User: The target is a DUF905 domain-containing protein from Enterobacterales: MKQKIDSIINGRVLKDSVLVKVSSISKYDDHQVEIRDAHTGQLIWRAWDFEPDFEKELERNLKQFLS

The starting binder is an antibody Fv: VH: QVQLVQSGAEVKKPGSSVKVSCKASGYTYTKAFTHWVRQAPGQGLEWMGEIFAVKGYTDYNQRFKGRVTITADESTSTAYMELSSLRSEDTAVYYCARGNEDFEKLPAIWGQGTLVTVSS VL: DIVMTQTPLSLSVTPGQPASISCRSSQSLVDSYGNNLLHWYLQKPGQSPQLLIYEASYRFSGVPDRFSGSGSGTDFTLKISRVEAEDVGVYYCMQSLEVPHTFGQGTKLEIK

Co-folded model of the target and the binder:
Amino acid sequence: MKQKIDSIINGRVLKDSVLVKVSSISKYDDHQVEIRDAHTGQLIWRAWDFEPDFEKELERNLKQFLS
Amino acid sequence: QVQLVQSGAEVKKPGSSVKVSCKASGYTYTKAFTHWVRQAPGQGLEWMGEIFAVKGYTDYNQRFKGRVTITADESTSTAYMELSSLRSEDTAVYYCARGNEDFEKLPAIWGQGTLVTVSS
Amino acid sequence: DIVMTQTPLSLSVTPGQPASISCRSSQSLVDSYGNNLLHWYLQKPGQSPQLLIYEASYRFSGVPDRFSGSGSGTDFTLKISRVEAEDVGVYYCMQSLEVPHTFGQGTKLEIK
Repeated sequence: MKQKIDSIINGRVLKDSVLVKVSSISKYDDHQVEIRDAHTGQLIWRAWDFEPDFEKELERNLKQFLS
Repeated sequence: QVQLVQSGAEVKKPGSSVKVSCKASGYTYTKAFTHWVRQAPGQGLEWMGEIFAVKGYTDYNQRFKGRVTITADESTSTAYMELSSLRSEDTAVYYCARGNEDFEKLPAIWGQGTLVTVSS
Repeated sequence: DIVMTQTPLSLSVTPGQPASISCRSSQSLVDSYGNNLLHWYLQKPGQSPQLLIYEASYRFSGVPDRFSGSGSGTDFTLKISRVEAEDVGVYYCMQSLEVPHTFGQGTKLEIK
């Protein structure tokens, strides 16, 4: 899943107004993606890779911030 | 706003066990971590362990390995910490702390603390 | 375990004056995505700890802007630009990069 997440994110050029953060629980294979305001740190969107339709929702939410 | 309410103070004998509860109220956020942190009198903070209830994941400070069990009951929004084989050096205030919607993994919101006294 | 070392352990400040607290970790607190997983807590007398600063430099909701955090890697600083009477208590840094999460030994702030 991490490689697929990285592929989705790194295949895109995003606006400078947002920061995309990827994290995991240190000894588990679950990953979380957050989209935050780059200036304030305020959360815009978050999902864990175990949530329904995660890949589709990640792509949909990234699309709003393409350069 | 989440509030964490812990069970009341306890006095225990060496060798016994204690189970402290931590009930979340105000709203339920199921993807937050719950942490347990203790503080001996006049001492600093010591992290004991955590639970990510939505996945059933637990992690423990190895200092407490084999004596600490952390569980959660999602239906009541309540986490529990049980410490077994109590010793006098286990006398401390035990805190639960939980992530919120913004910061799921951090001990952001803290309970009021539960004093556990271990004496003969 | 990651060792967190705070200096000073005690600080006495005249109201209105600045204060600065240092936290050093035994290894880098930067995760694989570049986040500094260092956080600051305040425990006021008789109270539970409260989160002040997360990820080195971001203020938690409701924290006054006189509190600021800086640093990266292994060296971090909490600053209070103008100390007020309500700021008394013990300040802790905490790392969340690895299990077990670990706290510094605390810095007691008092009013002179």

Where do they meet?

Reply: The heavy chain covers target Ile25, Trp48 and Phe50, with salt bridges to Lys27, Arg46 and Glu51. The light chain meets target Lys2 and the strand around Lys21. Binder residues carry H: or L: for heavy or light, target residues have no prefix, and numbering is sequential along each chain. All structures and binding effects here are computed predictions, not laboratory measurements. Each trial mutates the best design so far, the template.

User: The first trial is H:F103N + L:S57R + L:Y58F. H:Phe103 rests against Arg36, while the two CDR-L2 residues have no steady contact. What happens?

Reply: Predicted affinity is higher, and this becomes the template. L:Phe58 lies against Leu19 and Gly41, L:Arg57 grazes Leu19 and Ala38, and H:Asn103 just reaches Arg46. L:Asn35 and L:Glu55 also close in on Lys21. Better light-chain packing may be responsible, but no single mutation can take the credit.

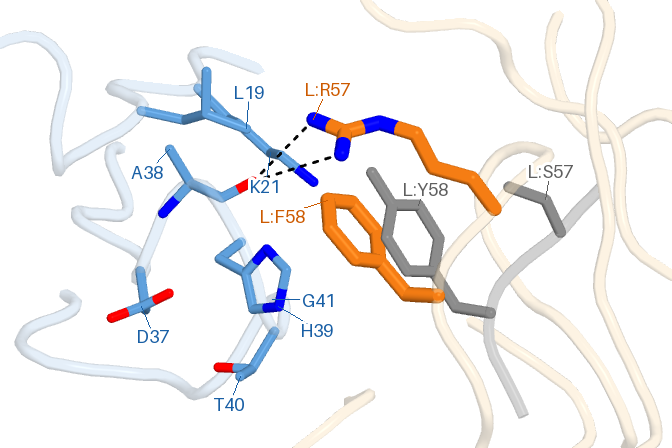
L:Y58F and L:S57R near Leu19, Ala38 and Gly41, with old side chains gray, new ones orange and target residues blue. Only one of the repeated predictions is pictured each time, with dashes for its possible hydrogen bonds; the description keeps to bonds found in a majority of the models.

User: What about H:Y57S + H:E104L + H:K105H? H:Tyr57 touches Ile25 and Tyr28 and hydrogen-bonds to Asp30. In CDR-H3, H:Glu104 pairs with Arg46 and hydrogen-bonds to Gln32 and Trp48, while H:Lys105 bonds to Ser23.

Reply: The set is expected to hurt, so the template stays. H:Ser57 contacts Ser26 and Tyr28, H:Leu104 meets Arg46 and Trp48, and H:His105 meets Ile25. This packing probably cannot repay the lost hydrogen bonds and salt bridge.

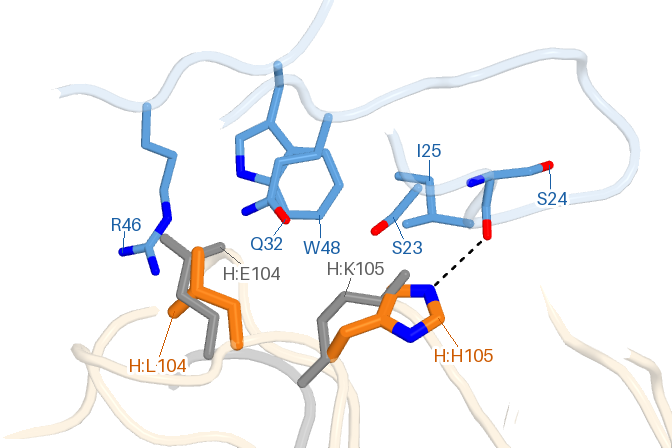
H:E104L and H:K105H with Ser23, Ile25, Gln32, Arg46 and Trp48.

User: And H:T58I + L:N35W? H:Thr58 skims Lys27 and Tyr28, and L:Asn35 in CDR-L1 leans on Lys21.

Reply: Predicted affinity is about the same, and neither is kept. L:Trp35 reaches Leu19 as well as Lys21, H:Ile58 grazes Tyr28, and H:Asp59 loses its packing against Lys27. Gains and losses may cancel.

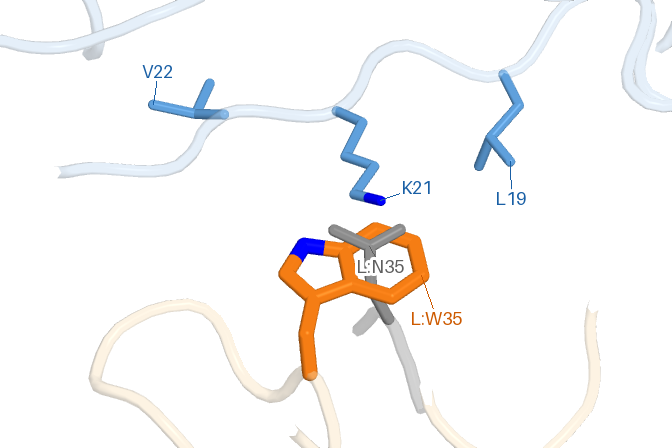
L:N35W beside Leu19, Lys21 and Val22.

User: H:K31F replaces a CDR-H1 lysine that forms a salt bridge with Glu51. How does it fare?

Reply: It is about level by the score and is not adopted. H:Phe31 contacts Trp48, Phe50 and Glu51, apparently an even trade of charge pairing for aromatic contact, although light-chain packing around Lys21 also recedes.

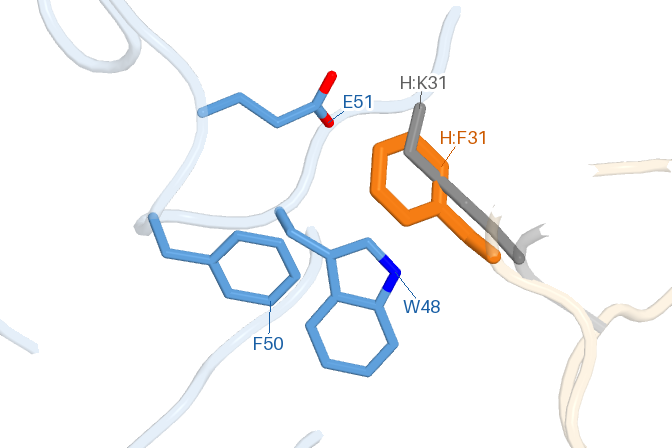
H:K31F beside Trp48, Phe50 and Glu51.

User: Next is H:F52W + H:K55V + H:K105L. In CDR-H2, H:Phe52 covers Ile25, Trp48 and Phe50, and H:Lys55 touches Phe50. H:Lys105 bonds to Ser23.

Reply: Predicted affinity hardly changes, so the template stands. H:Trp52 adds Tyr28 and Asp30, H:Val55 retains Phe50, and H:Leu105 meets Ile25 and Trp48. However, H:Tyr57 loses Ile25 and Asp30, suggesting that the larger ring takes over its neighbour's space.

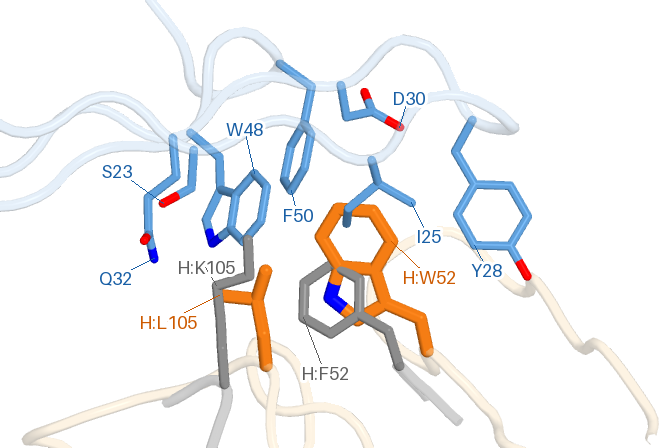
H:F52W and H:K105L among Ile25, Tyr28, Asp30, Trp48 and Phe50.

User: What does H:N103D do, where the asparagine only brushes Arg46?

Reply: It is expected to be neutral and is left out. H:Asp103 also just brushes Arg46, so its negative charge seems poorly placed to form a salt bridge.

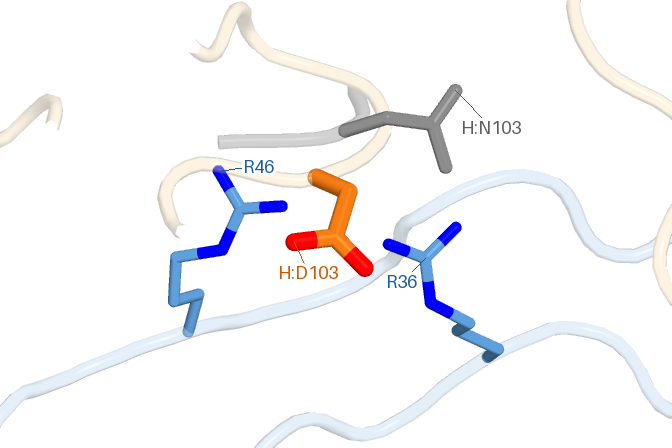
H:N103D near Arg36 and Arg46.

User: How about H:K55N + L:D31F + L:V99T? H:Lys55 touches Phe50, L:Asp31 has no steady partner, and L:Val99 in CDR-L3 grazes Ser26.

Reply: Predicted affinity is far lower, and the set is dropped. H:Asn55 hydrogen-bonds to Asp30, which H:Tyr57 releases. L:Phe31 sits against Val22 and Ser23, L:Tyr33 trades Lys2 for Ile9, and L:Thr99 has no lasting contact. Disturbed neighbours may contribute, but the contacts do not explain so large a fall.

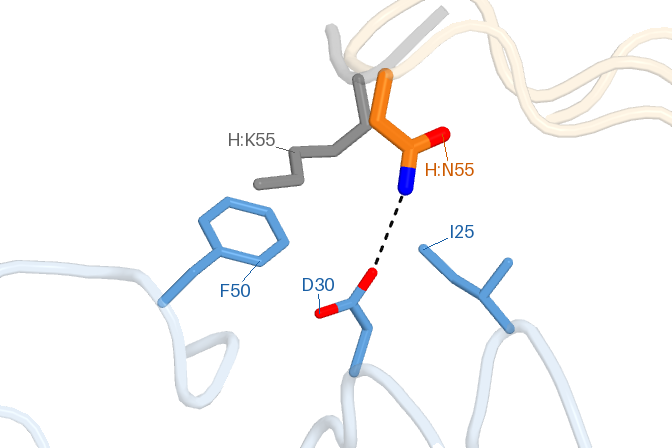
H:K55N with Ile25, Asp30 and Phe50.

User: And H:K55P alone, replacing that same lysine against Phe50?

Reply: It is inferior by the score, so lysine stays. H:Pro55 still touches Phe50, but L:Asn35 and L:Glu55 lose their packing against Lys21. Proline may constrain the loop unfavourably and shift how the antibody sits.

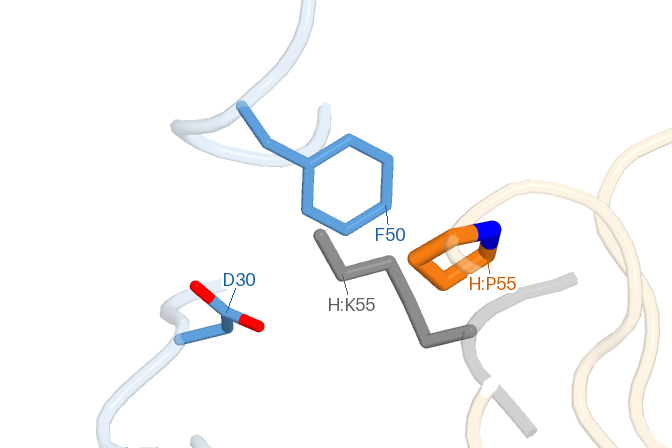
H:K55P beside Asp30 and Phe50.

User: H:E101D shortens a CDR-H3 residue whose backbone hydrogen-bonds to Arg46. What follows?

Reply: Predicted affinity is essentially unchanged, and the template keeps glutamate. H:Asp101 makes the same backbone bond, which presumably depends little on side-chain length.

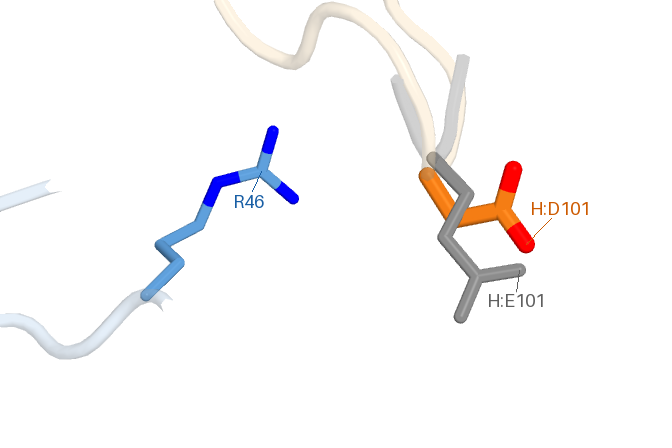
H:E101D next to Arg46.

User: Consider H:D59Y + L:Y33E. H:Asp59 forms a salt bridge with Lys27, and L:Tyr33 lies against Lys2 and Val22.

Reply: The pair is expected to hurt and is discarded. H:Tyr59 contacts Ile25, Ser26 and Tyr28 and bonds to the Ser26 backbone, while L:Glu33 scarcely reaches Val22. Losing the salt bridge and the light-chain ring probably outweighs those gains.

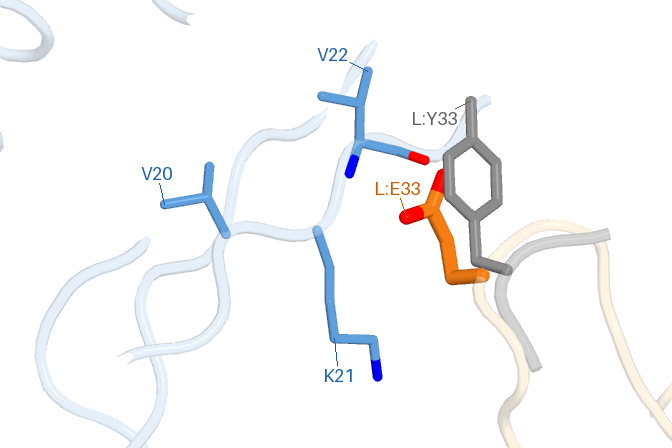
L:Y33E near Val20, Lys21 and Val22, with the old binder overlaid on the new pose.

User: What about L:N35F, where the asparagine leans on Lys21?

Reply: It is superior by the score and joins the template. L:Phe35 spans Leu19, Val20 and Lys21, and its ring likely suits the nonpolar surface there, including the lysine's hydrocarbon stem. Tryptophan's lack of benefit could reflect its bulk or the accompanying H:T58I.

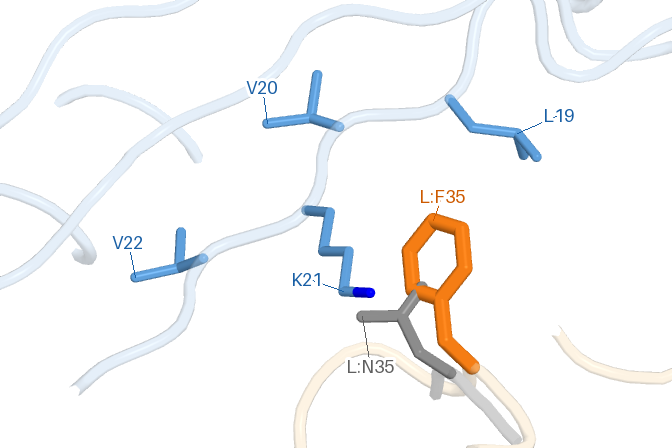
L:N35F along Leu19, Val20, Lys21 and Val22.

User: Then H:K55R + H:K105L? H:Lys55 touches Phe50, and H:Lys105 now hydrogen-bonds to Ser23 and Gln32.

Reply: Predicted affinity is higher, and both carry forward. H:Arg55 keeps Phe50 and forms a salt bridge with Asp30, H:Leu105 rests on Trp48, and L:Tyr33 gains a hydrogen bond to Lys2. Charge pairing and nonpolar packing may both contribute, though leucine also appears in an earlier neutral set, so its own share is uncertain.

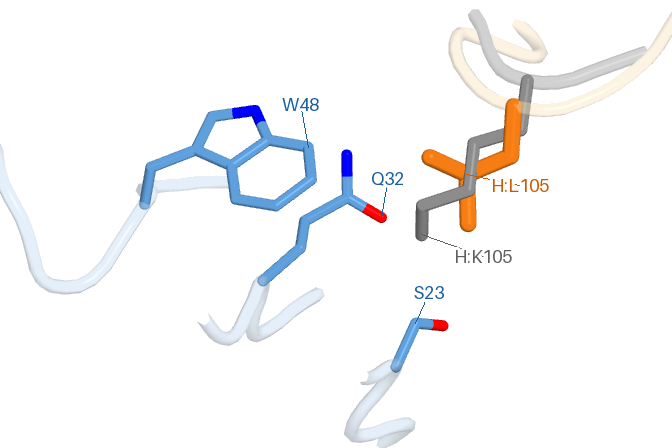
H:K105L with Ser23, Gln32 and Trp48.

User: How does H:T58Y + H:N103V + L:F35D compare? The H:Thr58 backbone bonds to Lys27, H:Asn103 brushes Arg46, and L:Phe35 covers Leu19 through Lys21.

Reply: It is far inferior by the score, and the template is retained. H:Tyr58 skims Lys27 and Tyr28, H:Val103 grazes Arg46, and L:Asp35 hardly reaches Lys21 and Val22. H:Asp102 also loses its salt bridge with Arg36. Replacing a useful ring with a small charged group is a likely cause, though this trial does not isolate it.

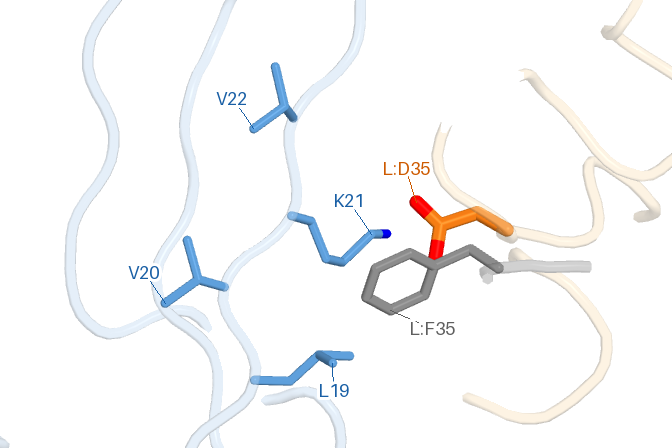
L:F35D beside Leu19, Val20, Lys21 and Val22.

User: And H:K31G + H:L105E? H:Lys31 pairs with Glu51, and H:Leu105 rests on Trp48.

Reply: Predicted affinity is lower, so neither is taken up. H:Gly31 has no steady contact, and H:Glu105 hydrogen-bonds to Ser23. That bond is probably poor compensation for a salt bridge and nonpolar packing.

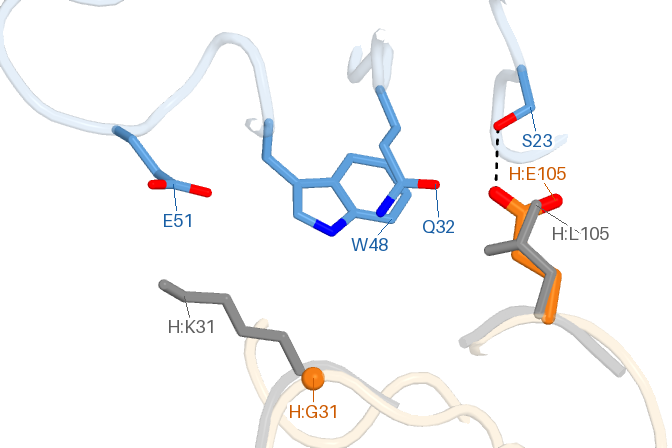
H:L105E and H:K31G with Ser23, Gln32, Trp48 and Glu51.

User: What of H:Y29F + L:D31G? H:Tyr29 only grazes Arg46, as L:Asp31 does Val22.

Reply: The result roughly ties by the score, leaving the template as it is. Neither new residue holds a contact, and L:Tyr33 exchanges Lys2 for Ile9. The two old side chains appear to contribute little.

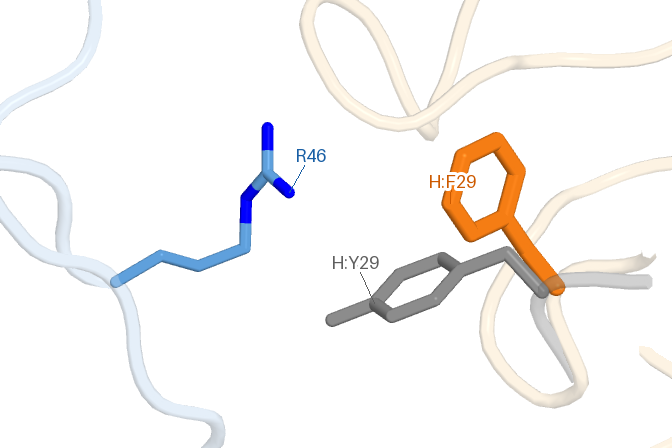
H:Y29F near Arg46.

User: Next comes H:R55K + H:L105Q + L:F58Y. H:Arg55 engages Asp30 and Phe50, H:Leu105 touches Trp48, and L:Phe58 covers Leu19, Thr40 and Gly41.

Reply: Together they are expected to hurt, and none is kept. H:Lys55 retains only Phe50, and L:Tyr58 loses Leu19. H:Gln105 keeps Trp48 and bonds to Ser23 and Gln32, apparently too little to offset the lost salt bridge and nonpolar contact.

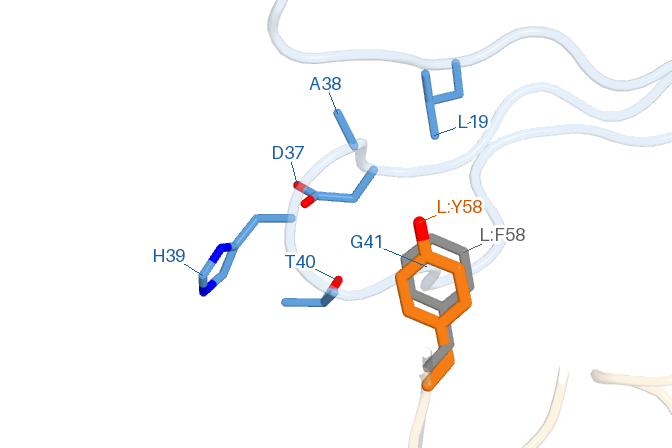
L:F58Y near Leu19, His39, Thr40 and Gly41.

User: And L:V30L + L:S32E + L:L37Y, all in CDR-L1? L:Val30 has no steady contact, L:Ser32 skims Lys2, and L:Leu37 skims Lys21.

Reply: This set is expected to help and becomes the template. L:Glu32 forms a salt bridge with Lys2, despite lying near the like-charged Asp6. L:Tyr37 settles against Lys21, while L:Leu30 stays off the target. Firmer contact with both lysines is a plausible reason.

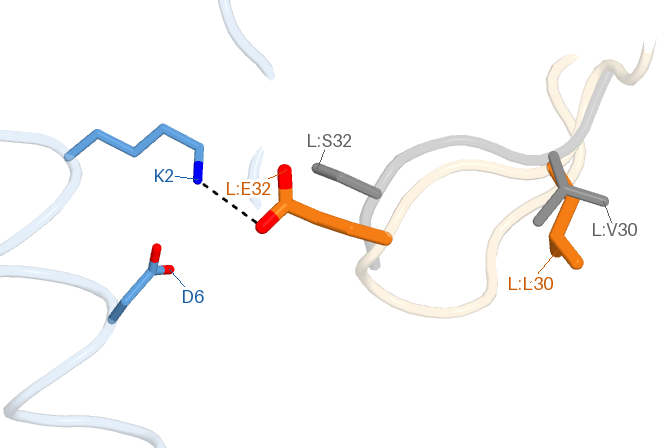
L:S32E and L:V30L with Lys2 and Asp6.

User: Which design is best overall?

Reply: It carries H:K55R + H:F103N + H:K105L + L:V30L + L:S32E + L:N35F + L:L37Y + L:S57R + L:Y58F. Its predicted affinity is far higher than the starting binder's, and its interface is modelled with confidence. The sequence is: VH: QVQLVQSGAEVKKPGSSVKVSCKASGYTYTKAFTHWVRQAPGQGLEWMGEIFAVRGYTDYNQRFKGRVTITADESTSTAYMELSSLRSEDTAVYYCARGNEDNELLPAIWGQGTLVTVSS VL: DIVMTQTPLSLSVTPGQPASISCRSSQSLLDEYGFNYLHWYLQKPGQSPQLLIYEARFRFSGVPDRFSGSGSGTDFTLKISRVEAEDVGVYYCMQSLEVPHTFGQGTKLEIK

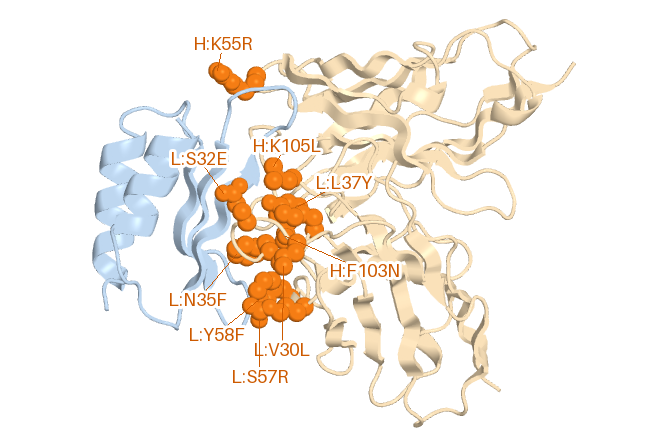
The whole final complex, with the target pale blue, the binder pale orange and side chains that differ from the start as orange spheres.

User: What does this target want from a binder?

Reply: The predictions favor nonpolar packing bordered by matched charges. H:Phe33, H:Phe52, H:Tyr57 and H:Leu105 cover the patch around Ile25, Trp48 and Phe50. In the light chain, the aromatic L:Tyr33, L:Phe35 and L:Tyr37 line the strand from Leu19 to Val22, and L:Phe58 meets the loop around Gly41. Only L:N35F shows a predicted gain on its own; the other gains come in groups.

Around these patches, the favored design places acidic H:Asp59, H:Asp102, H:Glu104 and L:Glu55 opposite Lys27, Arg36, Arg46 and Lys21, respectively, and L:Glu32 opposite Lys2. Basic H:Arg55 and H:Lys31 face Asp30 and Glu51.

The predictions argue against H:Pro55 and, less directly, against acids replacing L:Tyr33, L:Phe35 or H:Leu105, or giving up the salt bridges of H:Asp59 and H:Glu104. Extra bulk seems to bring little when it costs an existing contact.